Client: The target is the tail assembly chaperone from an unclassified Yangvirus.

Target sequence: MASERYHVLPEGFPITTGAKLLRITEGAVDATVVAAGTPTEMRRLAAKLNAAEESLEKVKALAPEEPST

Starting nanobody: EVQLVESGGGLVQPGGSLTLSCAASGFFSGIVIMAWYRQAPGKKRELVAGINFLGEAKYMDSVKGRFTISRDNAKNSVYLQMNSLRAEDTAVYYCATPNSTPRYTLRPEDMDLWGQGTLVTVSS

Predicted starting complex, target first:
């Protein structure tokens, strides 16, 4: 079952000063920037979003399918 | 400041193997996507394979089962293992990455950092 994953891309050279948050569909290569900020902010946001995706996946597995539109 | 450096091209017989390497120099602790493209004389450039930093990979149909793209995050390097080479694989091979884009895709128009190319010749 495909799900979204959120990953932090650090930015800055030679010293990291910022980060992008990337959204990637499981099994896909492509990614989209969905937020930017400090590395700490982006790591916290990624953790929240990934935890939310994990919880949603568990709910969908218990209720095997909903009608799609 | 960031550069892609390709290596590993050369002359090989049909059925032979080569490994291409693409190393990022400078800051590149987070290559999101790297792709290999190729261009044969008189033909348009075509995607060969791409890989993201999670290890998810995509291949053009004609190379599936023969080529393997891989990455070594510690070395900021991406490799293309080419096996069972054929004359139609003869081309200049380029590595490319989206560097300054809001989208990280395998489309060539989203690639804004390109290597210089390495020639692969499969001689029958």

Consultant: All structures and outcomes here are computed predictions, with no binding measurements behind them.

Client: Numbering sequentially along each chain, what does F27Y+V32W+R103Y+L106V do to the binder?

Consultant: Binder F27 rests on target G12 and F13, V32 on L9 and L22, and L106 on V29, while R103 grazes A31. The design ties in silico, so the start remains the baseline. W32 reaches target H7, L22, I24 and A31 and hydrogen-bonds to V29's backbone, and Y103 meets T32. However, Y27 and V106 make little contact, and binder F53 and L54 lose target I24, so gains and losses may cancel.

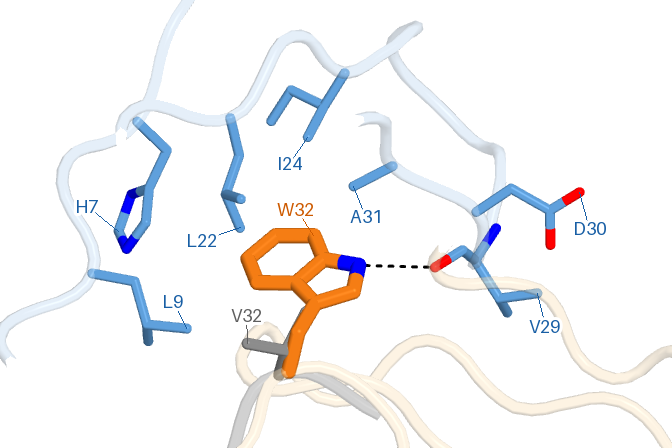
V32W is shown with target H7, L9, L22, I24, V29 and A31, the old side chain in gray, the new in orange and the target's residues in blue. Only one of the repeated predictions is pictured each time, with dashes for its possible hydrogen bonds; the text counts only contacts that most of the models share.

Client: What about V32G+N52D+L54V+K58R?

Consultant: Binder N52 lies against target V29 and hydrogen-bonds to the A28 and V29 backbone. V32 covers target L9 and L22, L54 covers H7 and I24, and K58 skims V29. This design underperforms severely in silico, with no reliable placement on the target. Smaller hydrophobic side chains and the loss of asparagine's hydrogen-bond donor could both contribute.

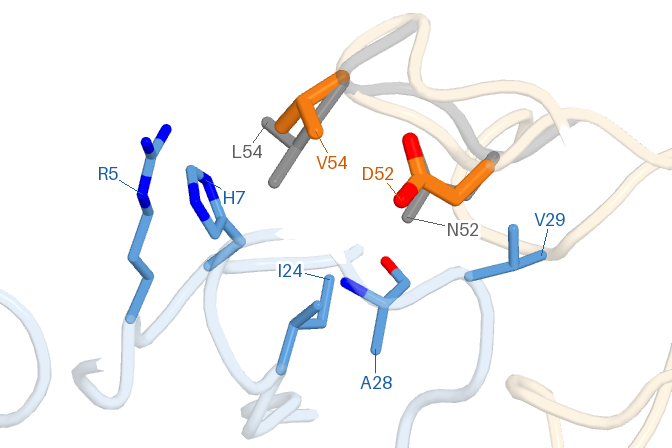
L54V and N52D are overlaid on the baseline pose beside target R5, H7, I24, A28 and V29.

Client: And N99G alone?

Consultant: Binder N99, in CDR3, has no lasting contact with the target. The mutation outperforms in silico and becomes the baseline. G99 makes no lasting contact either, but neighboring S100 gains a hydrogen bond to target K20. Glycine may let the loop adopt a more suitable shape.

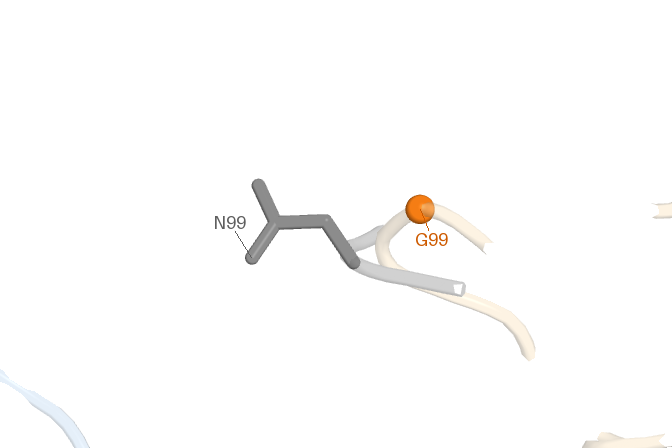
N99G is shown with no target residue close enough to draw.

Client: How does E56N+T105K fare?

Consultant: Binder E56 sits against target G27 and A28, and T105 against D30. The pair outperforms in silico and is carried forward. Both keep their contacts, with N56 adding a hydrogen bond to A28's backbone and K105 a salt bridge to D30. Binder F53 gains target L9, while S100 loses its K20 bond. Either new polar interaction could help, as could removing negative charge near this acidic target loop.

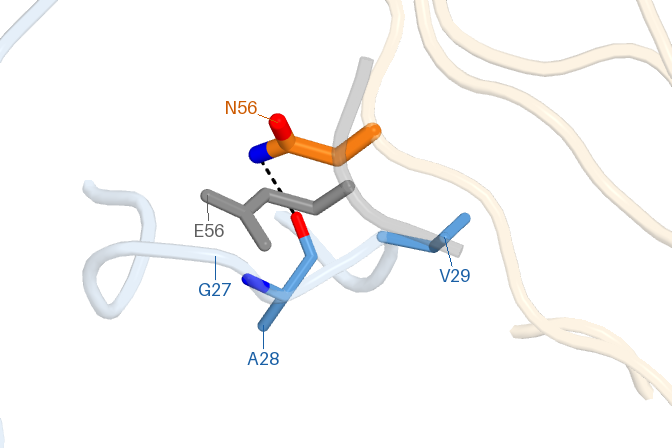
E56N appears beside target G27, A28 and V29.

Client: What happens with T101G+P102L+Y104F+K105T?

Consultant: Binder T101 grazes target V33, P102 pairs with V33's backbone, and K105 bridges to D30. Y104 hydrogen-bonds to target K20, pairs with A31's backbone and lies across L22, A31 and V33. The design underperforms in silico. Backbone pairing survives and L102 adds packing against V33, but F104 lacks the hydroxyl for K20. The salt bridge and binder F53's contact with target L9 also disappear, so several losses could explain the drop.

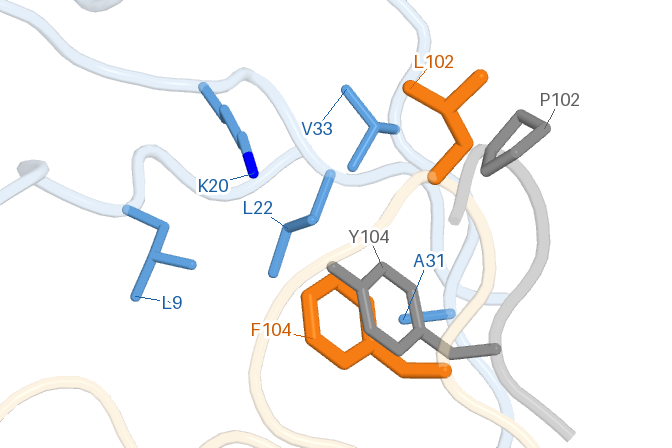
Y104F and P102L are drawn with target L9, K20, L22, A31 and V33.

Client: What does I33V+L54Y do?

Consultant: Binder I33 touches target V29, and L54 touches H7 and I24. In silico, this underperforms by a wide margin. Binder V33 still meets target V29, while Y54 trades H7 for R5. Binder S100 regains its K20 bond, but F53 loses target L9 and L22, and N56 stops packing against A28. The bulkier tyrosine may displace CDR2, though the shorter valine could contribute.

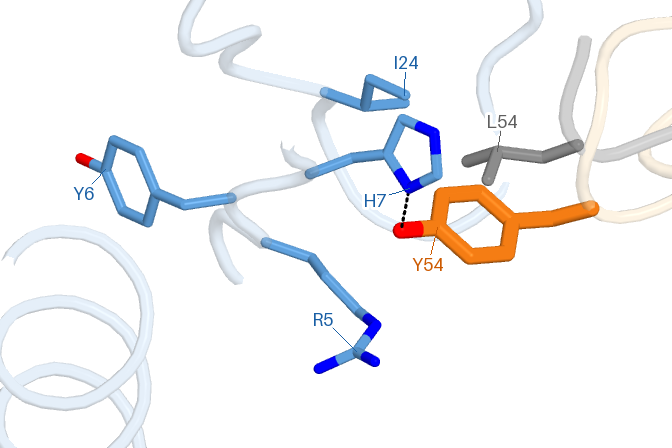
L54Y is shown near target R5, Y6, H7 and I24.

Client: And G30H+Y104G?

Consultant: Binder G30 lightly brushes target L9, P10 and K20, while Y104 spans K20, L22, A31 and V33. The design heavily underperforms in silico and yields no trustworthy pose. Removing the tyrosine ring plausibly uncovers a hydrophobic patch, but this pair cannot separate the two mutations.

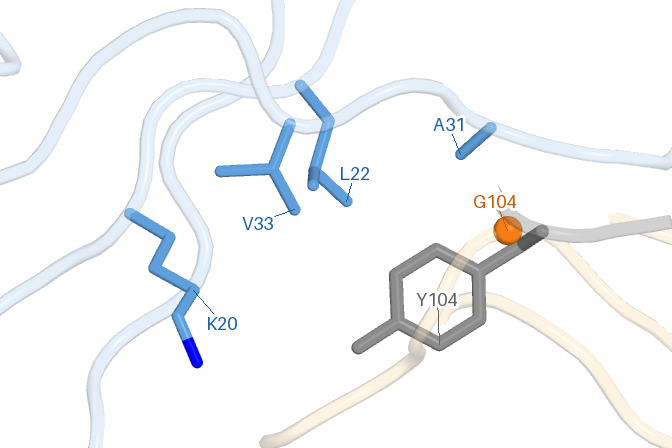
Y104G is pictured with target K20, L22, A31 and V33.

Client: What about K105T by itself?

Consultant: Binder K105 lies against target D30 and forms a salt bridge with it. The result is level in silico, and the baseline keeps lysine. T105 retains the contact without the charge, so the bridge seems dispensable. That points toward E56N for the earlier gain, and away from K105T as the cause of the drop in the design containing Y104F.

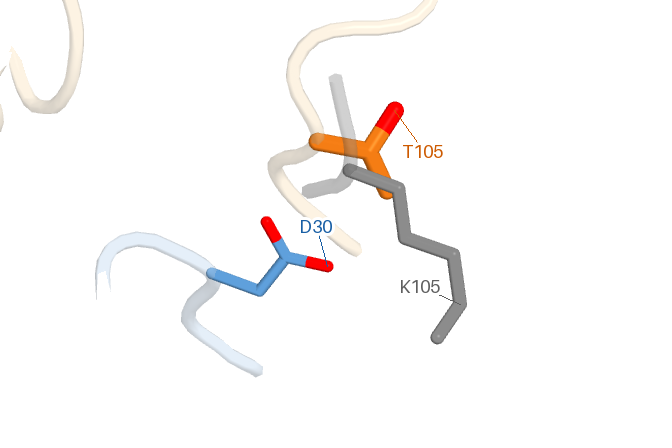
K105T is shown next to target D30.

Client: How does F53K+A57R+Y104F+L106H compare?

Consultant: Binder F53 covers target H7, L9, L22 and I24, and Y104 spans K20, L22, A31 and V33. L106 rests on target V29, which A57 only skims. This greatly underperforms in silico, leaving the binding geometry uncertain. Charged or polar groups probably suit these hydrophobic surfaces poorly, though no single mutation can be blamed.

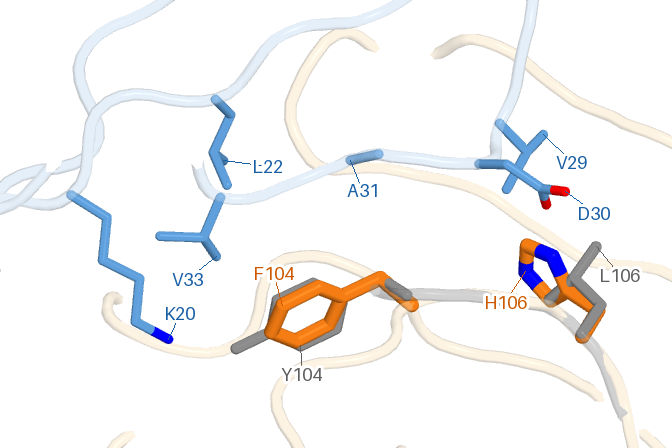
Y104F and L106H are overlaid on the baseline pose with target K20, L22, V29, D30, A31 and V33.

Client: What does G50N do?

Consultant: Binder G50 makes only faint contact with target V29. This single mutation underperforms sharply in silico, and no dependable pose emerges. There may be no room for a side chain here, or glycine may support CDR2's shape; the contacts cannot settle it.

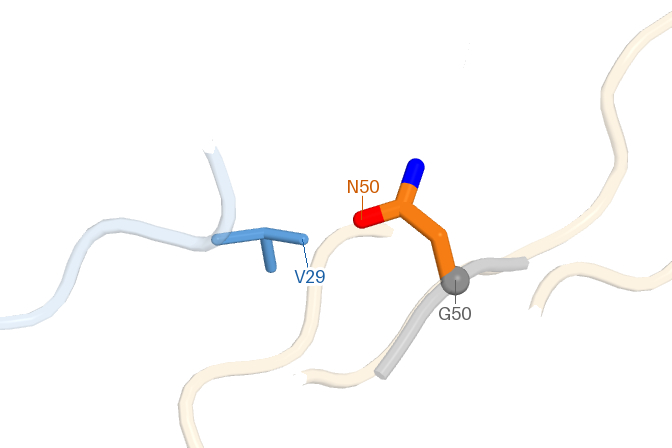
G50N is overlaid on the baseline pose beside target V29.

Client: And S29N+F53S?

Consultant: Binder S29 grazes target P10, while F53 lies over H7, L9, L22 and I24. The pair underperforms in silico. N29 just brushes target L9 and P10, and S53 scarcely reaches H7, L9 and L22. Serine is probably too small and polar to replace an aromatic ring on this face of the target's strands.

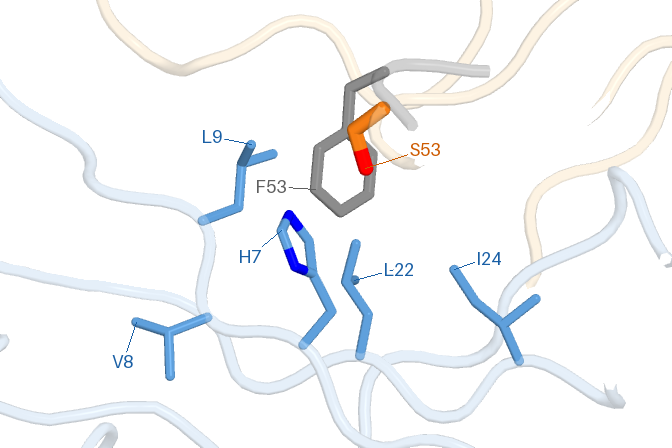
F53S appears with target H7, V8, L9, L22 and I24.

Client: What comes of F27R+F28V+P98L+K105T?

Consultant: Binder F27 now rests on target F13, F28 and P98 have no persistent contacts, and K105 bridges to D30. The design outperforms in silico, so all four mutations enter the baseline. R27 and V28 graze target I15, L98 grazes F13, and T105 stays against D30. Elsewhere, binder S29 gains target P10 and T97 gains F13, while L54 loses I24. With such light direct contacts, the benefit may come from CDR1 and CDR3 settling differently.

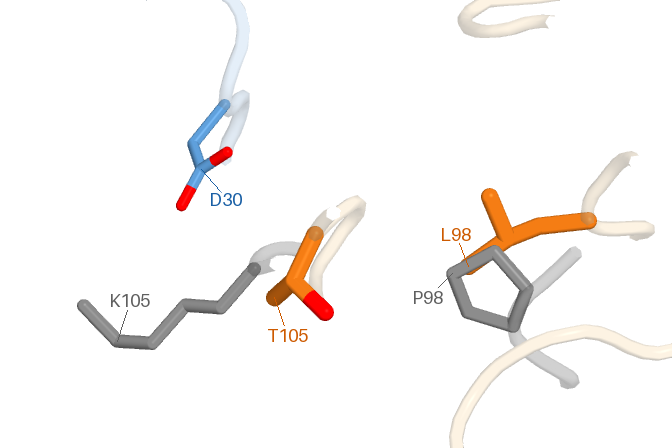
K105T and P98L are shown with target D30.

Client: How about V32I+A57T+S100N+P102I?

Consultant: Binder V32 touches target L22, and P102 pairs with V33's backbone. A57 skims target V29, and S100 skims E11 and F13. In silico, the combination underperforms. I32 adds target L9 and N100 bonds to K20, while T57 and I102 preserve the old contacts. However, binder S29 loses target P10, G30 loses a backbone hydrogen bond to K20, and F53 loses L9. The new contacts may come at their neighbors' expense.

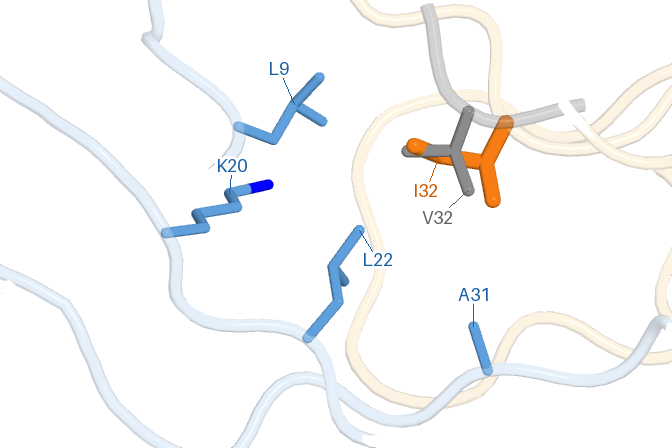
V32I is drawn among target L9, K20, L22 and A31.

Client: What happens with G30F?

Consultant: In this baseline, binder G30 hydrogen-bonds through its backbone to target K20. The mutation underperforms in silico. F30 lies against target L9 and binder L54 regains I24, but the K20 bond goes, S29 loses target P10, and Y104 loses V33. Accommodating the ring may shift the binder enough to disturb CDR3.

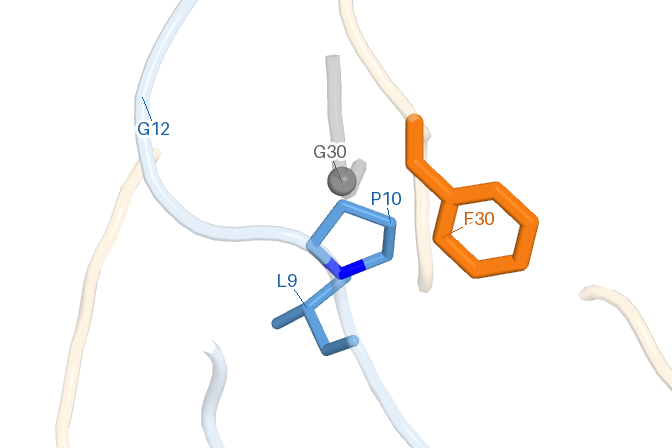
G30F is shown beside target L9, P10 and G12.

Client: And I33V+P102F+R103T+T105G?

Consultant: Binder I33 touches target V29, P102 pairs with V33, R103 grazes A31 and T32, and T105 rests on D30. The design underperforms steeply in silico. The V29 contact and backbone pairing persist, and F102 adds packing on target V33, but T103 and G105 hardly reach the target. Binder L54 regains I24 and S100 bonds to K20, while V2, S29 and G30 lose target F13, P10 and K20, respectively. Removing proline and adding glycine may loosen CDR3. I33V also appears in an earlier large drop, though never alone.

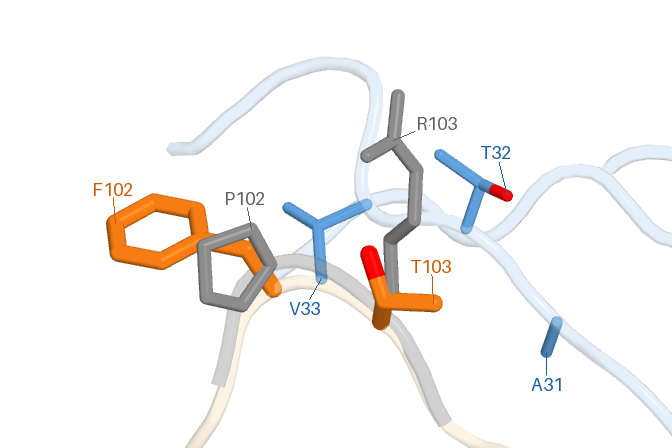
P102F and R103T appear with target A31, T32 and V33.

Client: What does G30H do alone?

Consultant: It replaces the binder glycine whose backbone bonds to target K20. The design roughly matches the baseline in silico and is not carried forward. H30 rests on target L9 and P10, while the K20 bond and binder S29's contact with P10 disappear. G30F shares those losses, so its drop may instead reflect the disturbed Y104. This also suggests that Y104G drives the G30H+Y104G result, although the baselines differ.

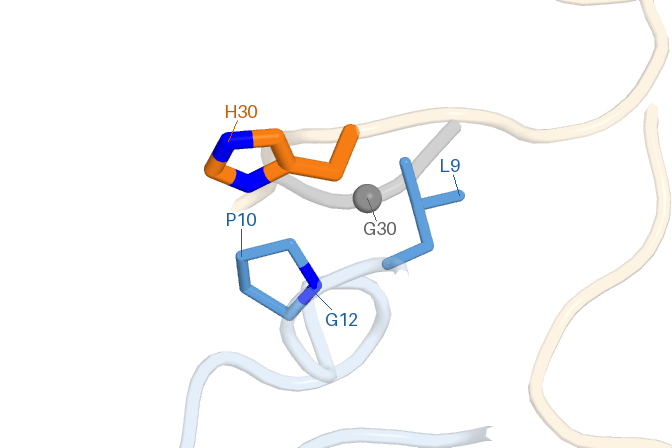
G30H is pictured with target L9, P10 and G12.

Client: Which design comes out best overall?

Consultant: The one carrying F27R+F28V+E56N+P98L+N99G, with threonine restored at 105. It far outperforms the start in silico, and its interface is predicted with moderate confidence.

Its sequence: EVQLVESGGGLVQPGGSLTLSCAASGRVSGIVIMAWYRQAPGKKRELVAGINFLGNAKYMDSVKGRFTISRDNAKNSVYLQMNSLRAEDTAVYYCATLGSTPRYTLRPEDMDLWGQGTLVTVSS

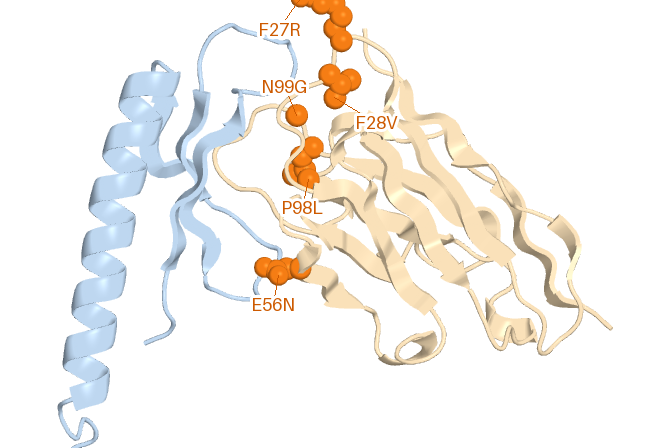
The whole final complex shows the target in pale blue and the binder in pale orange, with side chains that differ from the start as orange spheres.

Client: What does this target want from a binder?

Consultant: The predictions favor aromatic rings on its strands: binder F53 over target H7, L9, L22 and I24, and Y104 over L22, A31 and V33, with a hydrogen bond to K20. Aliphatic V32 and L54 in the binder support that patch, while positions 102 and 104 pair with the target's backbone.

At the target's G27 to D30 loop, they favor neutral hydrogen-bonding amides at binder 52 and 56, with hydrophobic I33 and L106 against target V29. Binder 105 accepts threonine or lysine. Glycine is favored at 99, and R27, V28 and L98 are supported only as a group.

They disfavor small or charged replacements for the binder's two key rings, asparagine at 50 and phenylalanine at 30. Tyrosine at 54 and valine at 33 are also suspect, though like the ring replacements they appear only in combinations. An added contact seems to offer little predicted benefit when it displaces existing ones.